Mutating a minibinder against a Chloroflexota Mrr domain protein

The target was a restriction endonuclease type IV Mrr domain-containing protein from Chloroflexota.

Target sequence: MLEEKGYHILTEALYLRLNGDVDVAQQVEDAQGRRLWAVLEAKTRLGWQAVEAWANRMRSEGFRAALRRVGVEGPFLVYVYGMRADLSARKAVEKFGVGLLSSQGEIVPPNEELPA

Starting minibinder sequence: MRLSFRKQLAILALALLLFRPDDGDRFMLLAVRLEPTGDGNLLVKLYFEEQDENGPDDPPSYSVFVAEFRPDPDDPDNFTATVLRTERYDEEDQ

Here is the predicted structure of the unmutated complex.
Amino acid sequence: MLEEKGYHILTEALYLRLNGDVDVAQQVEDAQGRRLWAVLEAKTRLGWQAVEAWANRMRSEGFRAALRRVGVEGPFLVYVYGMRADLSARKAVEKFGVGLLSSQGEIVPPNEELPA
Amino acid sequence: MRLSFRKQLAILALALLLFRPDDGDRFMLLAVRLEPTGDGNLLVKLYFEEQDENGPDDPPSYSVFVAEFRPDPDDPDNFTATVLRTERYDEEDQ
């Protein structure tokens, strides 16, 4: 399975201030050499609304166009991080196909990539 | 210590949540860097620019917040974090 091989980090982590912040953006390379950008939103308390808002922002063509203007071109892996993720956040990440991270590691892997 | 991409993201996210100032309009995060130490720990450095209220007429101040992330010996995929120091630079004080 390709995700077992993991990703190789290509760039330093970026903090981006656009029409909305991206807390971490980092270019990675998968096992086949395909380049993607991992983008992350971090919350102290992570619930459904935060996951939905972040996922919808990344699904917005306007926001992805803003990312392209600063050199962050997809495809994208979308992550959320929560210090405390409630039960609704776990359901939301499954629904929106985003990855869920915590201090203990990856809780839910992303199950879709967003286009460039 | 060898870090997967996902653990590096988790460490960066945690550092941002713990140490980013509440007043984001006054403090602008410029960069986050991870530096391995010689004893297996990880330094996380947060670089901030502090803007004065009057904007471009005042020179900005710069700060670096330094925290050390130490792997848990019983769970090497887990970290504890300790704030080591804040380094400040003020151009007017030289």

All structures and binding outcomes described here were computed predictions, and none was measured in an experiment.

1. Under the binder mutations Leu9→Val, Arg20→Phe, Gly24→Trp and Asn78→Tyr, predicted binding to the target was impaired. On the binder's first helix, Leu9 had rested against target Val24, Leu40, Tyr79 and Leu101, and Arg20 had formed a salt bridge with target Asp23. The two loop positions had only grazed the target. Valine has less reach than leucine, and phenylalanine cannot make a salt bridge, so either could have been costly. With no reliable placement of this candidate, neither idea could be checked, and the starting sequence remained the working design.

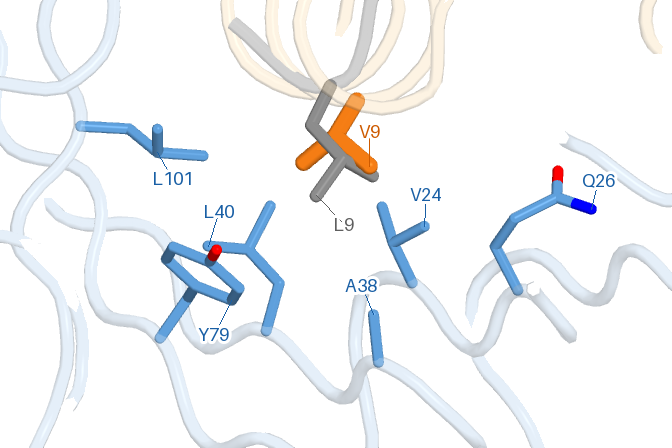
Binder Leu9→Val, with the old side chain in gray, the new one in orange, and target residues including Val24, Leu40, Tyr79 and Leu101 in blue. These views use one predicted model apiece and draw its polar contacts as dashes; the description keeps to bonds found in a majority of the models.

2. Leu16→Gly with Asp25→Ala amounted to a predicted setback. Binder Leu16 had leaned on target Asp23, whereas Asp25, in a binder loop, had no stable partner on the target. Glycine removes the side chain and tends to loosen a helix, but the complex could not be modelled with confidence, and the two mutations could not be told apart. Neither was kept.

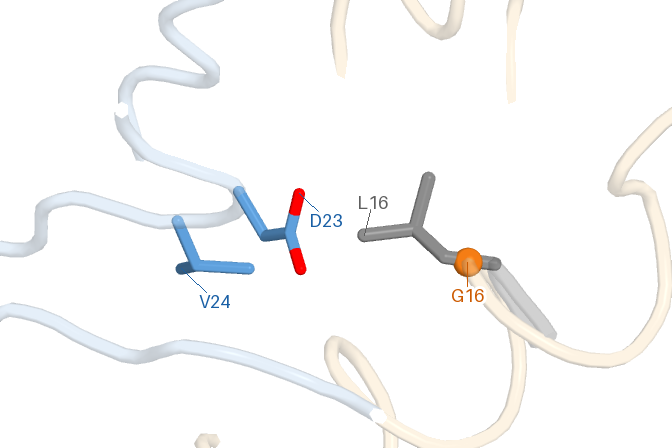
Binder Leu16→Gly beside target Asp23 and Val24.

3. What Pro71→Arg did to predicted binding, relative to the working design, was improve it. Neither residue at this site in the binder's third strand made a lasting target contact, and the only interface change was that binder Gln8 left target Ile9. The contacts therefore did not explain the gain. Proline lacks the backbone NH used in strand pairing, so replacing it may have helped the fold. Arg71 was carried forward.

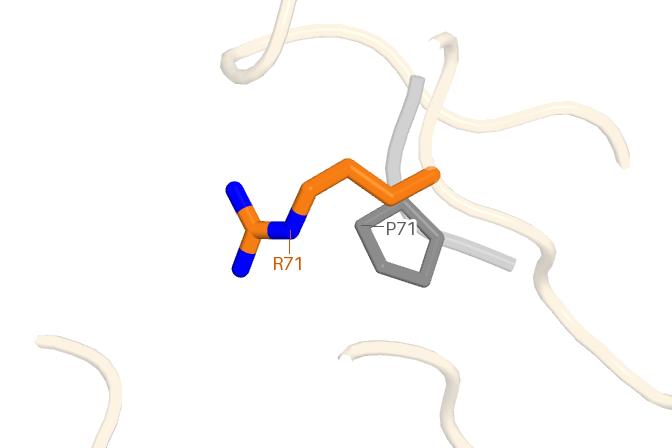
Binder Pro71→Arg, with no target residue near enough to draw.

4. With Lys7→Phe, Leu9→Glu, Leu14→Ala and Gly24→Asp, modelled binding was severely impaired. In the working design, binder Lys7 had hydrogen-bonded to the backbone of target Ser103, Leu9 had occupied a hydrophobic patch, and Leu14 had covered target Tyr81 and Met83. The candidate had no dependable pose and was dropped. Burying a carboxylate where Leu9 had been seemed the likeliest problem, although it was not tested alone.

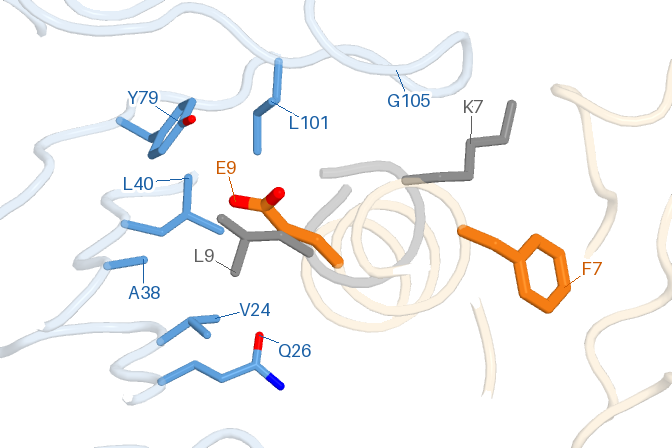
Binder Leu9→Glu and Lys7→Phe with target Val24, Leu40, Tyr79, Leu101 and Gly105.

5. The verdict on Leu12→Tyr with Leu29→Ile was a predicted improvement. Binder Leu12 had reached only target Val24, but the tyrosine spread across target Leu14 and Leu16 as well. In the binder's first strand, position 29 traded target Tyr15 for target Leu16, and binder Asn78 gained a hydrogen bond to target Ser103 and contact with target Gln104. The broader aromatic surface may have helped offset two losses, the Arg20 salt bridge and the contact of binder Leu9 with target Leu40. Both mutations entered the working design, with their separate shares unknown.

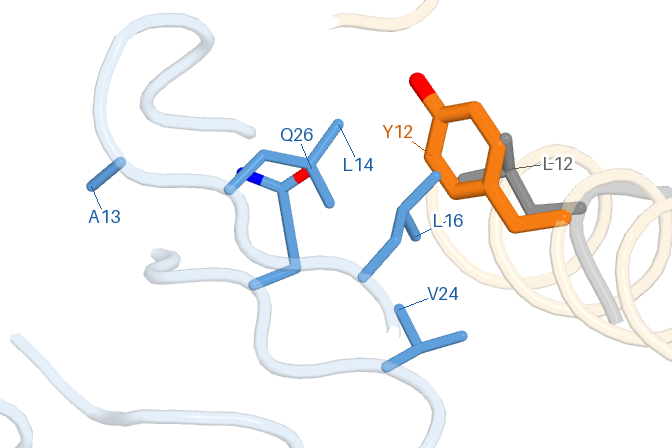
Binder Leu12→Tyr among target Ala13, Leu14, Leu16, Val24 and Gln26.

6. The effect of Leu14→Gln, Arg26→Pro, Met28→Arg and Ala31→Arg on computed binding was to improve it. Binder Gln14 stayed against target Tyr81 but gave up target Met83, which binder Leu18 picked up, while binder Val32 met target Leu14. The other three mutated positions had no persistent target contact before or after. Position 14 apparently tolerated a polar tip on a side chain long enough to lie against the tyrosine ring, though the gain could have come from elsewhere. All four mutations were retained.

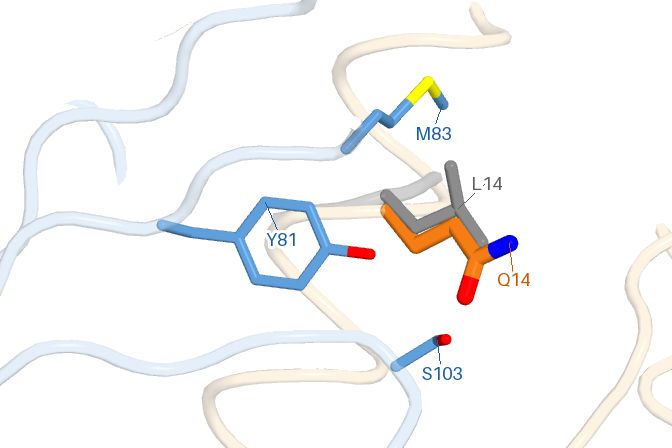
Binder Leu14→Gln near target Tyr81, Met83 and Ser103.

7. Under Asn78→Gly, predicted binding was preserved. This binder loop residue lost its hydrogen bond to target Ser103 and its packing against target Gln104, and now merely brushed both. Elsewhere, binder Leu9 reached target Ala38, binder Gln14 reached target Met83, and binder Arg6 exchanged a hydrogen bond with target Tyr79 for packing. The asparagine's contacts were presumably either worth little or balanced by these adjustments. The working design stayed as it was.

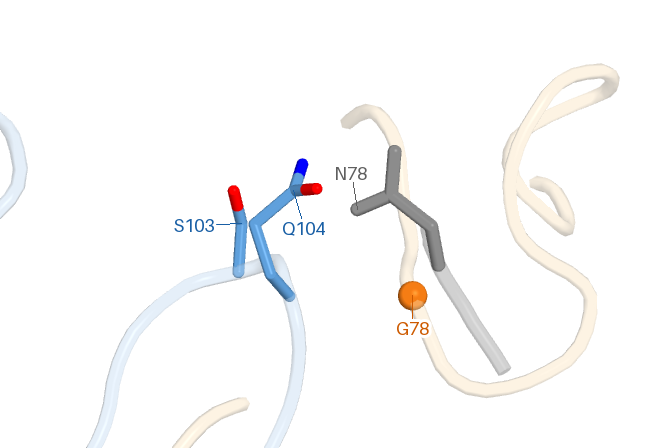
Binder Asn78→Gly next to target Ser103 and Gln104.

8. Lys7→Gln, Ala13→Leu, Leu16→Val and Asp77→Tyr added up to a large predicted setback. Binder Ala13 had fitted against target Leu40 and Tyr81, and binder Leu16 against target Leu16, Arg17 and Asp23; the other two sites were marginal. Leucine may have been too large for a space that suited a methyl group, and β-branched valine is a poorer helix former than leucine. No trustworthy pose emerged to support either explanation, and the candidate was discarded.

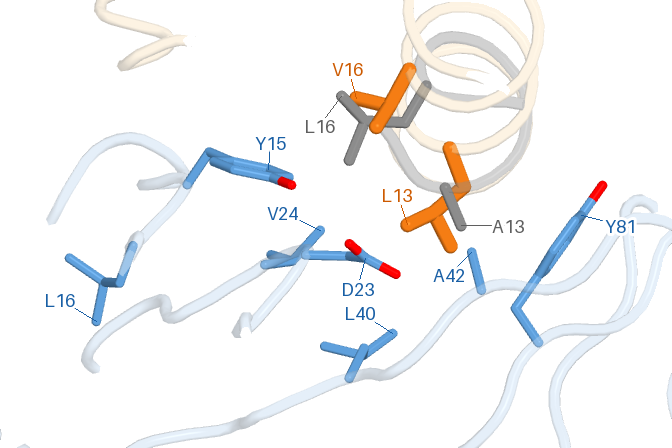
Binder Ala13→Leu and Leu16→Val with target Tyr15, Leu16, Asp23, Leu40 and Tyr81.

9. What Arg6→Gly, Pro21→Leu, Asp23→Val and Asn78→Gly did to predicted binding was improve it. Binder Gly6 gave up arginine's packing against target Tyr7, its hydrogen bond to target Tyr79 and its salt bridge with target Glu106. Further along the helix, Leu21 reached target Met83, which proline had not, while binder Val23 stayed out of contact and Gly78 again let go of the target loop.

The binder also shifted. Its Lys7 met target Gln104, its Gln8 hydrogen-bonded to target Gln26, and its Leu9 moved from target Val24 to Gln26, while its Tyr12 left target Leu14 and Leu16. The new hydrophobic contact and altered seating may have outweighed the polar losses, but no single mutation could be credited. All four were carried forward.

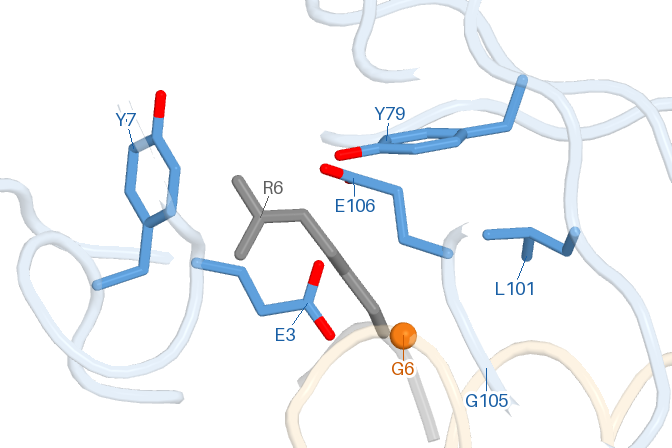
Binder Arg6→Gly with target Tyr7, Tyr79, Leu101, Gly105 and Glu106.

10. With Phe5→Arg and Phe79→Tyr, expected binding was impaired. Binder Phe5, early in the helix, had nestled against target Ile9, Val28 and Tyr79. Arginine kept the valine contact and hydrogen-bonded to the tyrosine but lost the isoleucine. In the binder's fourth strand, position 79 loosened from target Ser103. The pose moved, and binder Tyr12 lost a backbone hydrogen bond with target Tyr15. A charged group probably suited the nonpolar patch less well than a ring, though either mutation could have contributed. Both were rejected.

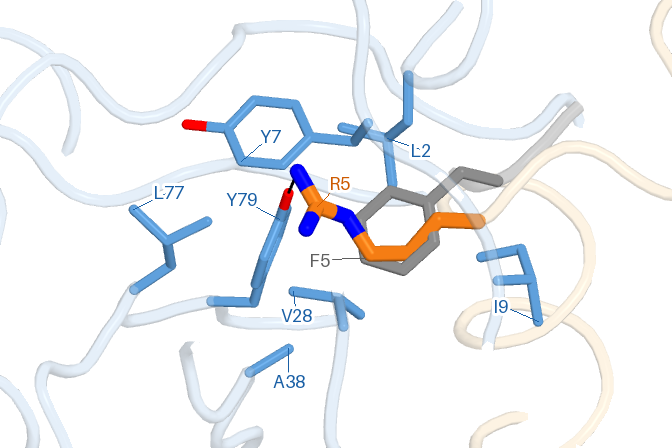
Binder Phe5→Arg among target Tyr7, Ile9, Val28, Ala38 and Tyr79.

11. Taken together, Phe5→Leu, Lys7→Glu, Leu16→Met and Leu21→Asn were a predicted setback. Binder Leu5 kept the ring's partners and added target Tyr7 and Ala38, and Met16 still lay against target Tyr15 and Asp23. However, Glu7 lost target Gln104, Asn21 lost target Met83, and hydrogen bonds to target Tyr15 and Tyr81 disappeared. The contacts thus pointed toward the two polar replacements, without isolating either. The working design was unchanged.

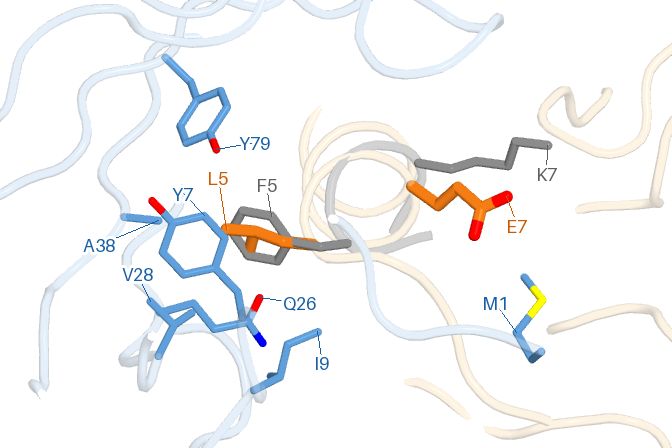
Binder Phe5→Leu and Lys7→Glu with target Tyr7, Ile9, Val28, Ala38 and Tyr79.

12. The effect of Leu17→Phe with Phe79→Met on modelled binding was to reduce it sharply. In the binder's helix, Phe17 touched the same residues as leucine had, target Ala42, Lys43, Thr44, Tyr81 and Met83, while binder Met79 lost target Ser103. Binder Val32 gained a backbone hydrogen bond with target Ala13, but binder Gln8, Leu9 and Tyr12 each lost an interaction. The bulkier ring may have disturbed the seating of the helix even while keeping its own neighbours. The pair was not adopted.

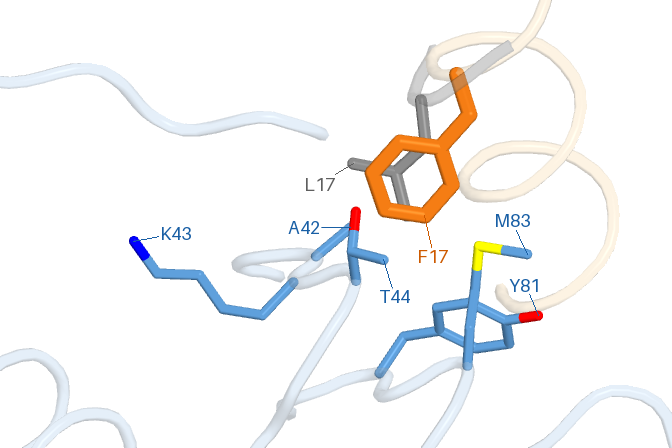
Binder Leu17→Phe against target Ala42, Lys43, Thr44, Tyr81 and Met83.

13. Under Gln8→Leu, Leu17→Phe, Leu18→Lys and Phe79→Lys, predicted binding was greatly impaired. Binder Leu8 kept target Ile9 but could not supply glutamine's hydrogen bond to target Gln26. Lys18 lost target Met83, Lys79 lost target Ser103, and binder Ala13 came away from target Leu40. Phe17 again kept its neighbours. Its presence in two large setbacks made it suspect, although binder position 79 had changed both times. None of these mutations was kept.

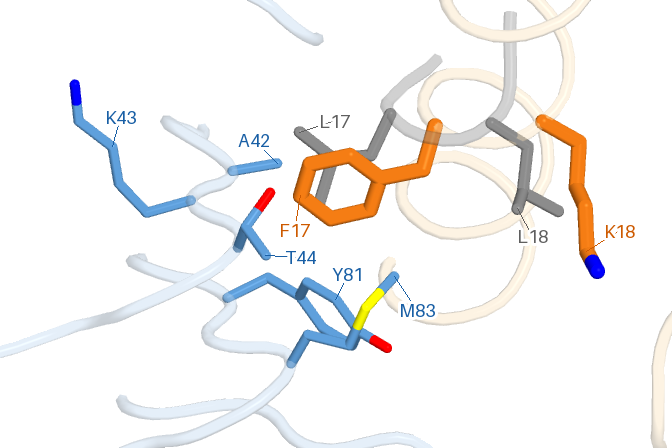
Binder Leu17→Phe and Leu18→Lys near target Ala42, Lys43, Thr44, Tyr81 and Met83.

14. Phe27→Thr came out as a predicted setback. The phenylalanine, in a binder loop, had made no sustained target contact. Threonine skimmed target Arg17, and binder Pro26 gained a backbone hydrogen bond to that residue, but binder Gln8 lost target Ile9, and both Gln8 and Leu9 lost target Gln26. The ring may have supported the binder's own structure and thereby positioned the helix. Phe27 stayed.

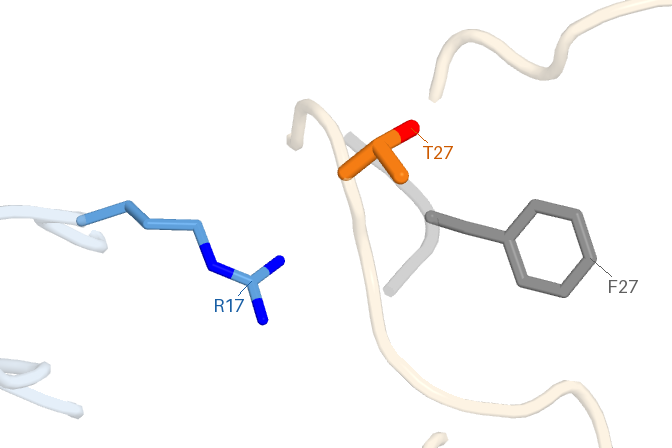
Binder Phe27→Thr beside target Arg17.

15. What Lys7→Glu alone did to computed binding was reduce it. Lysine had lain along target Gln104, whereas glutamate only grazed target Gly105, and a new contact between binder Ser4 and target Glu4 did not compensate. Shorter reach was one plausible cause, and a negative charge near the segment carrying target Glu106 was another. This mutation may therefore have contributed to the result for candidate 11. The working design kept Lys7.

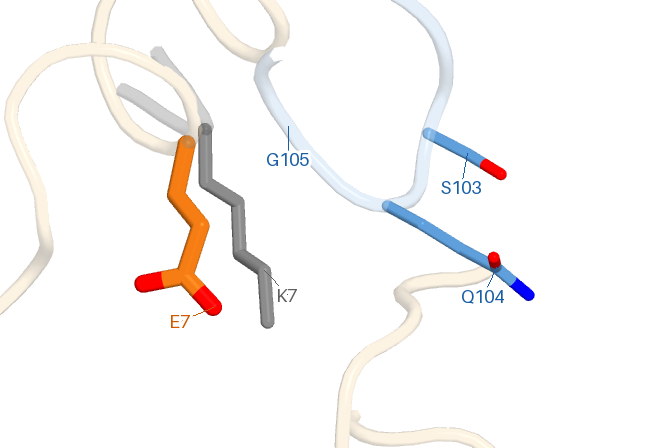
Binder Lys7→Glu near target Ser103, Gln104 and Gly105.

16. With Asp25→Ala alone, predicted binding was impaired. Neither side chain engaged the target consistently, yet binder Gln8 and Tyr12 lost their hydrogen bonds with target Gln26 and Tyr15, and binder Leu18 left target Met83. Aspartate often stabilizes turns, so an indirect effect through the binder loop was possible. The result also cautioned against blaming candidate 2 entirely on its glycine. Asp25 was retained.

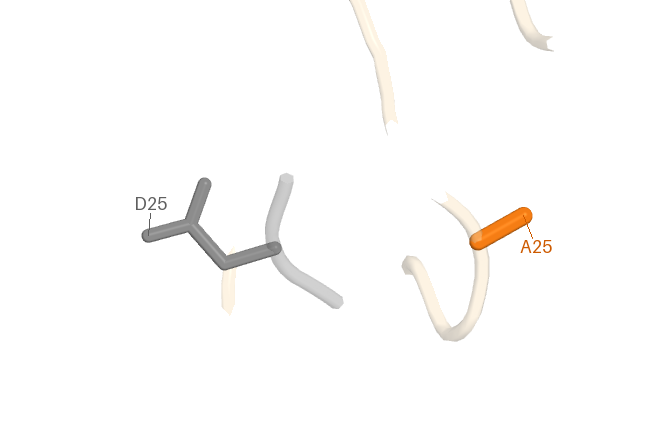
Binder Asp25→Ala, with the old binder laid onto the new pose and no target residue near enough to draw.

17. The verdict on Phe79→Met alone was a predicted setback. Methionine made only a glancing contact with target Ser103, where the ring had packed. Binder Lys7 traded target Gln104 for a hydrogen bond to the Ser103 backbone, binder Leu9 traded target Gln26 for Leu40, and binder Gln8 lost target Ile9. The particular shape of phenylalanine probably helped seat this edge, and it was kept. Candidate 12 had fared worse still, suggesting that Leu17→Phe had carried a cost of its own.

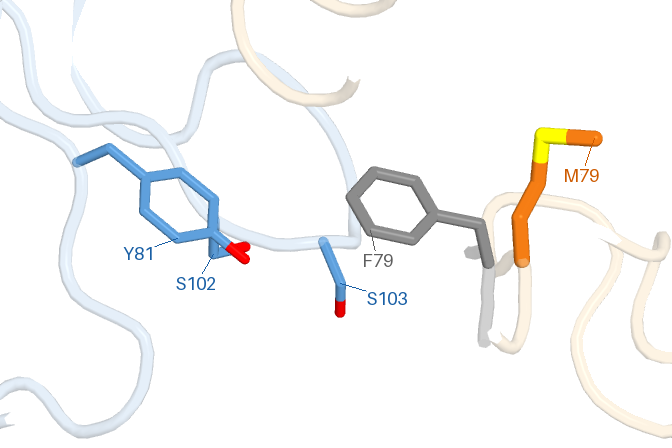
Binder Phe79→Met with target Tyr81, Ser102 and Ser103.

The best design overall was candidate 9, which had a confidently modelled interface and far better predicted binding than the start. It carried Arg6→Gly, Leu12→Tyr, Leu14→Gln, Pro21→Leu, Asp23→Val, Arg26→Pro, Met28→Arg, Leu29→Ile, Ala31→Arg, Pro71→Arg and Asn78→Gly.

Final sequence: MRLSFGKQLAIYAQALLLFRLDVGDPFRILRVRLEPTGDGNLLVKLYFEEQDENGPDDPPSYSVFVAEFRRDPDDPDGFTATVLRTERYDEEDQ

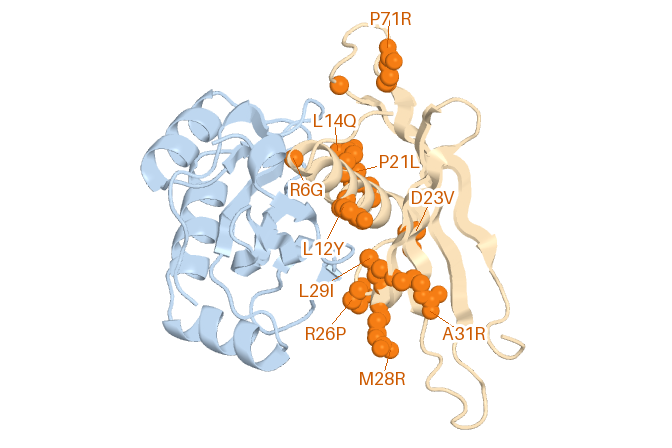
The final complex, with the target in pale blue, the binder in pale orange and the side chains that differ from the start as orange spheres.

The predictions favored a binder helix with a mostly hydrophobic face laid across the target's strands. At one end, binder Phe5 covered target Ile9, Val28 and Tyr79, and binder Leu9 met target Gln26, Tyr79 and Leu101. In the middle, the small binder Ala10 and Ala13 sat against target Tyr81. At the other end, binder leucines 17, 18 and 21 gathered around target Met83. Along the flank, binder Tyr12 covered target Ala13 and Val24, and the aliphatic binder Ile29, Val32, Leu46 and Leu16 surrounded target Tyr15.

Around that core, the favored design placed polar groups where they had partners: binder Gln8 with target Gln26, Gln14 with target Tyr81, Arg20 with target Asp23, and Asp75 with target Gln104. The clearest preferences, from single mutations in the binder, were for lysine over glutamate at 7 and phenylalanine over methionine at 79, along with Asp25, Phe27 and Arg71 away from direct contact. The polar contacts of binder Arg6 and Asn78 appeared dispensable. More tentatively, since these mutations came in groups, the predictions argued against charge at binder positions 5, 9 and 18, extra bulk at 13 and 17, shorter side chains at 9 and 16, and a polar residue at 21.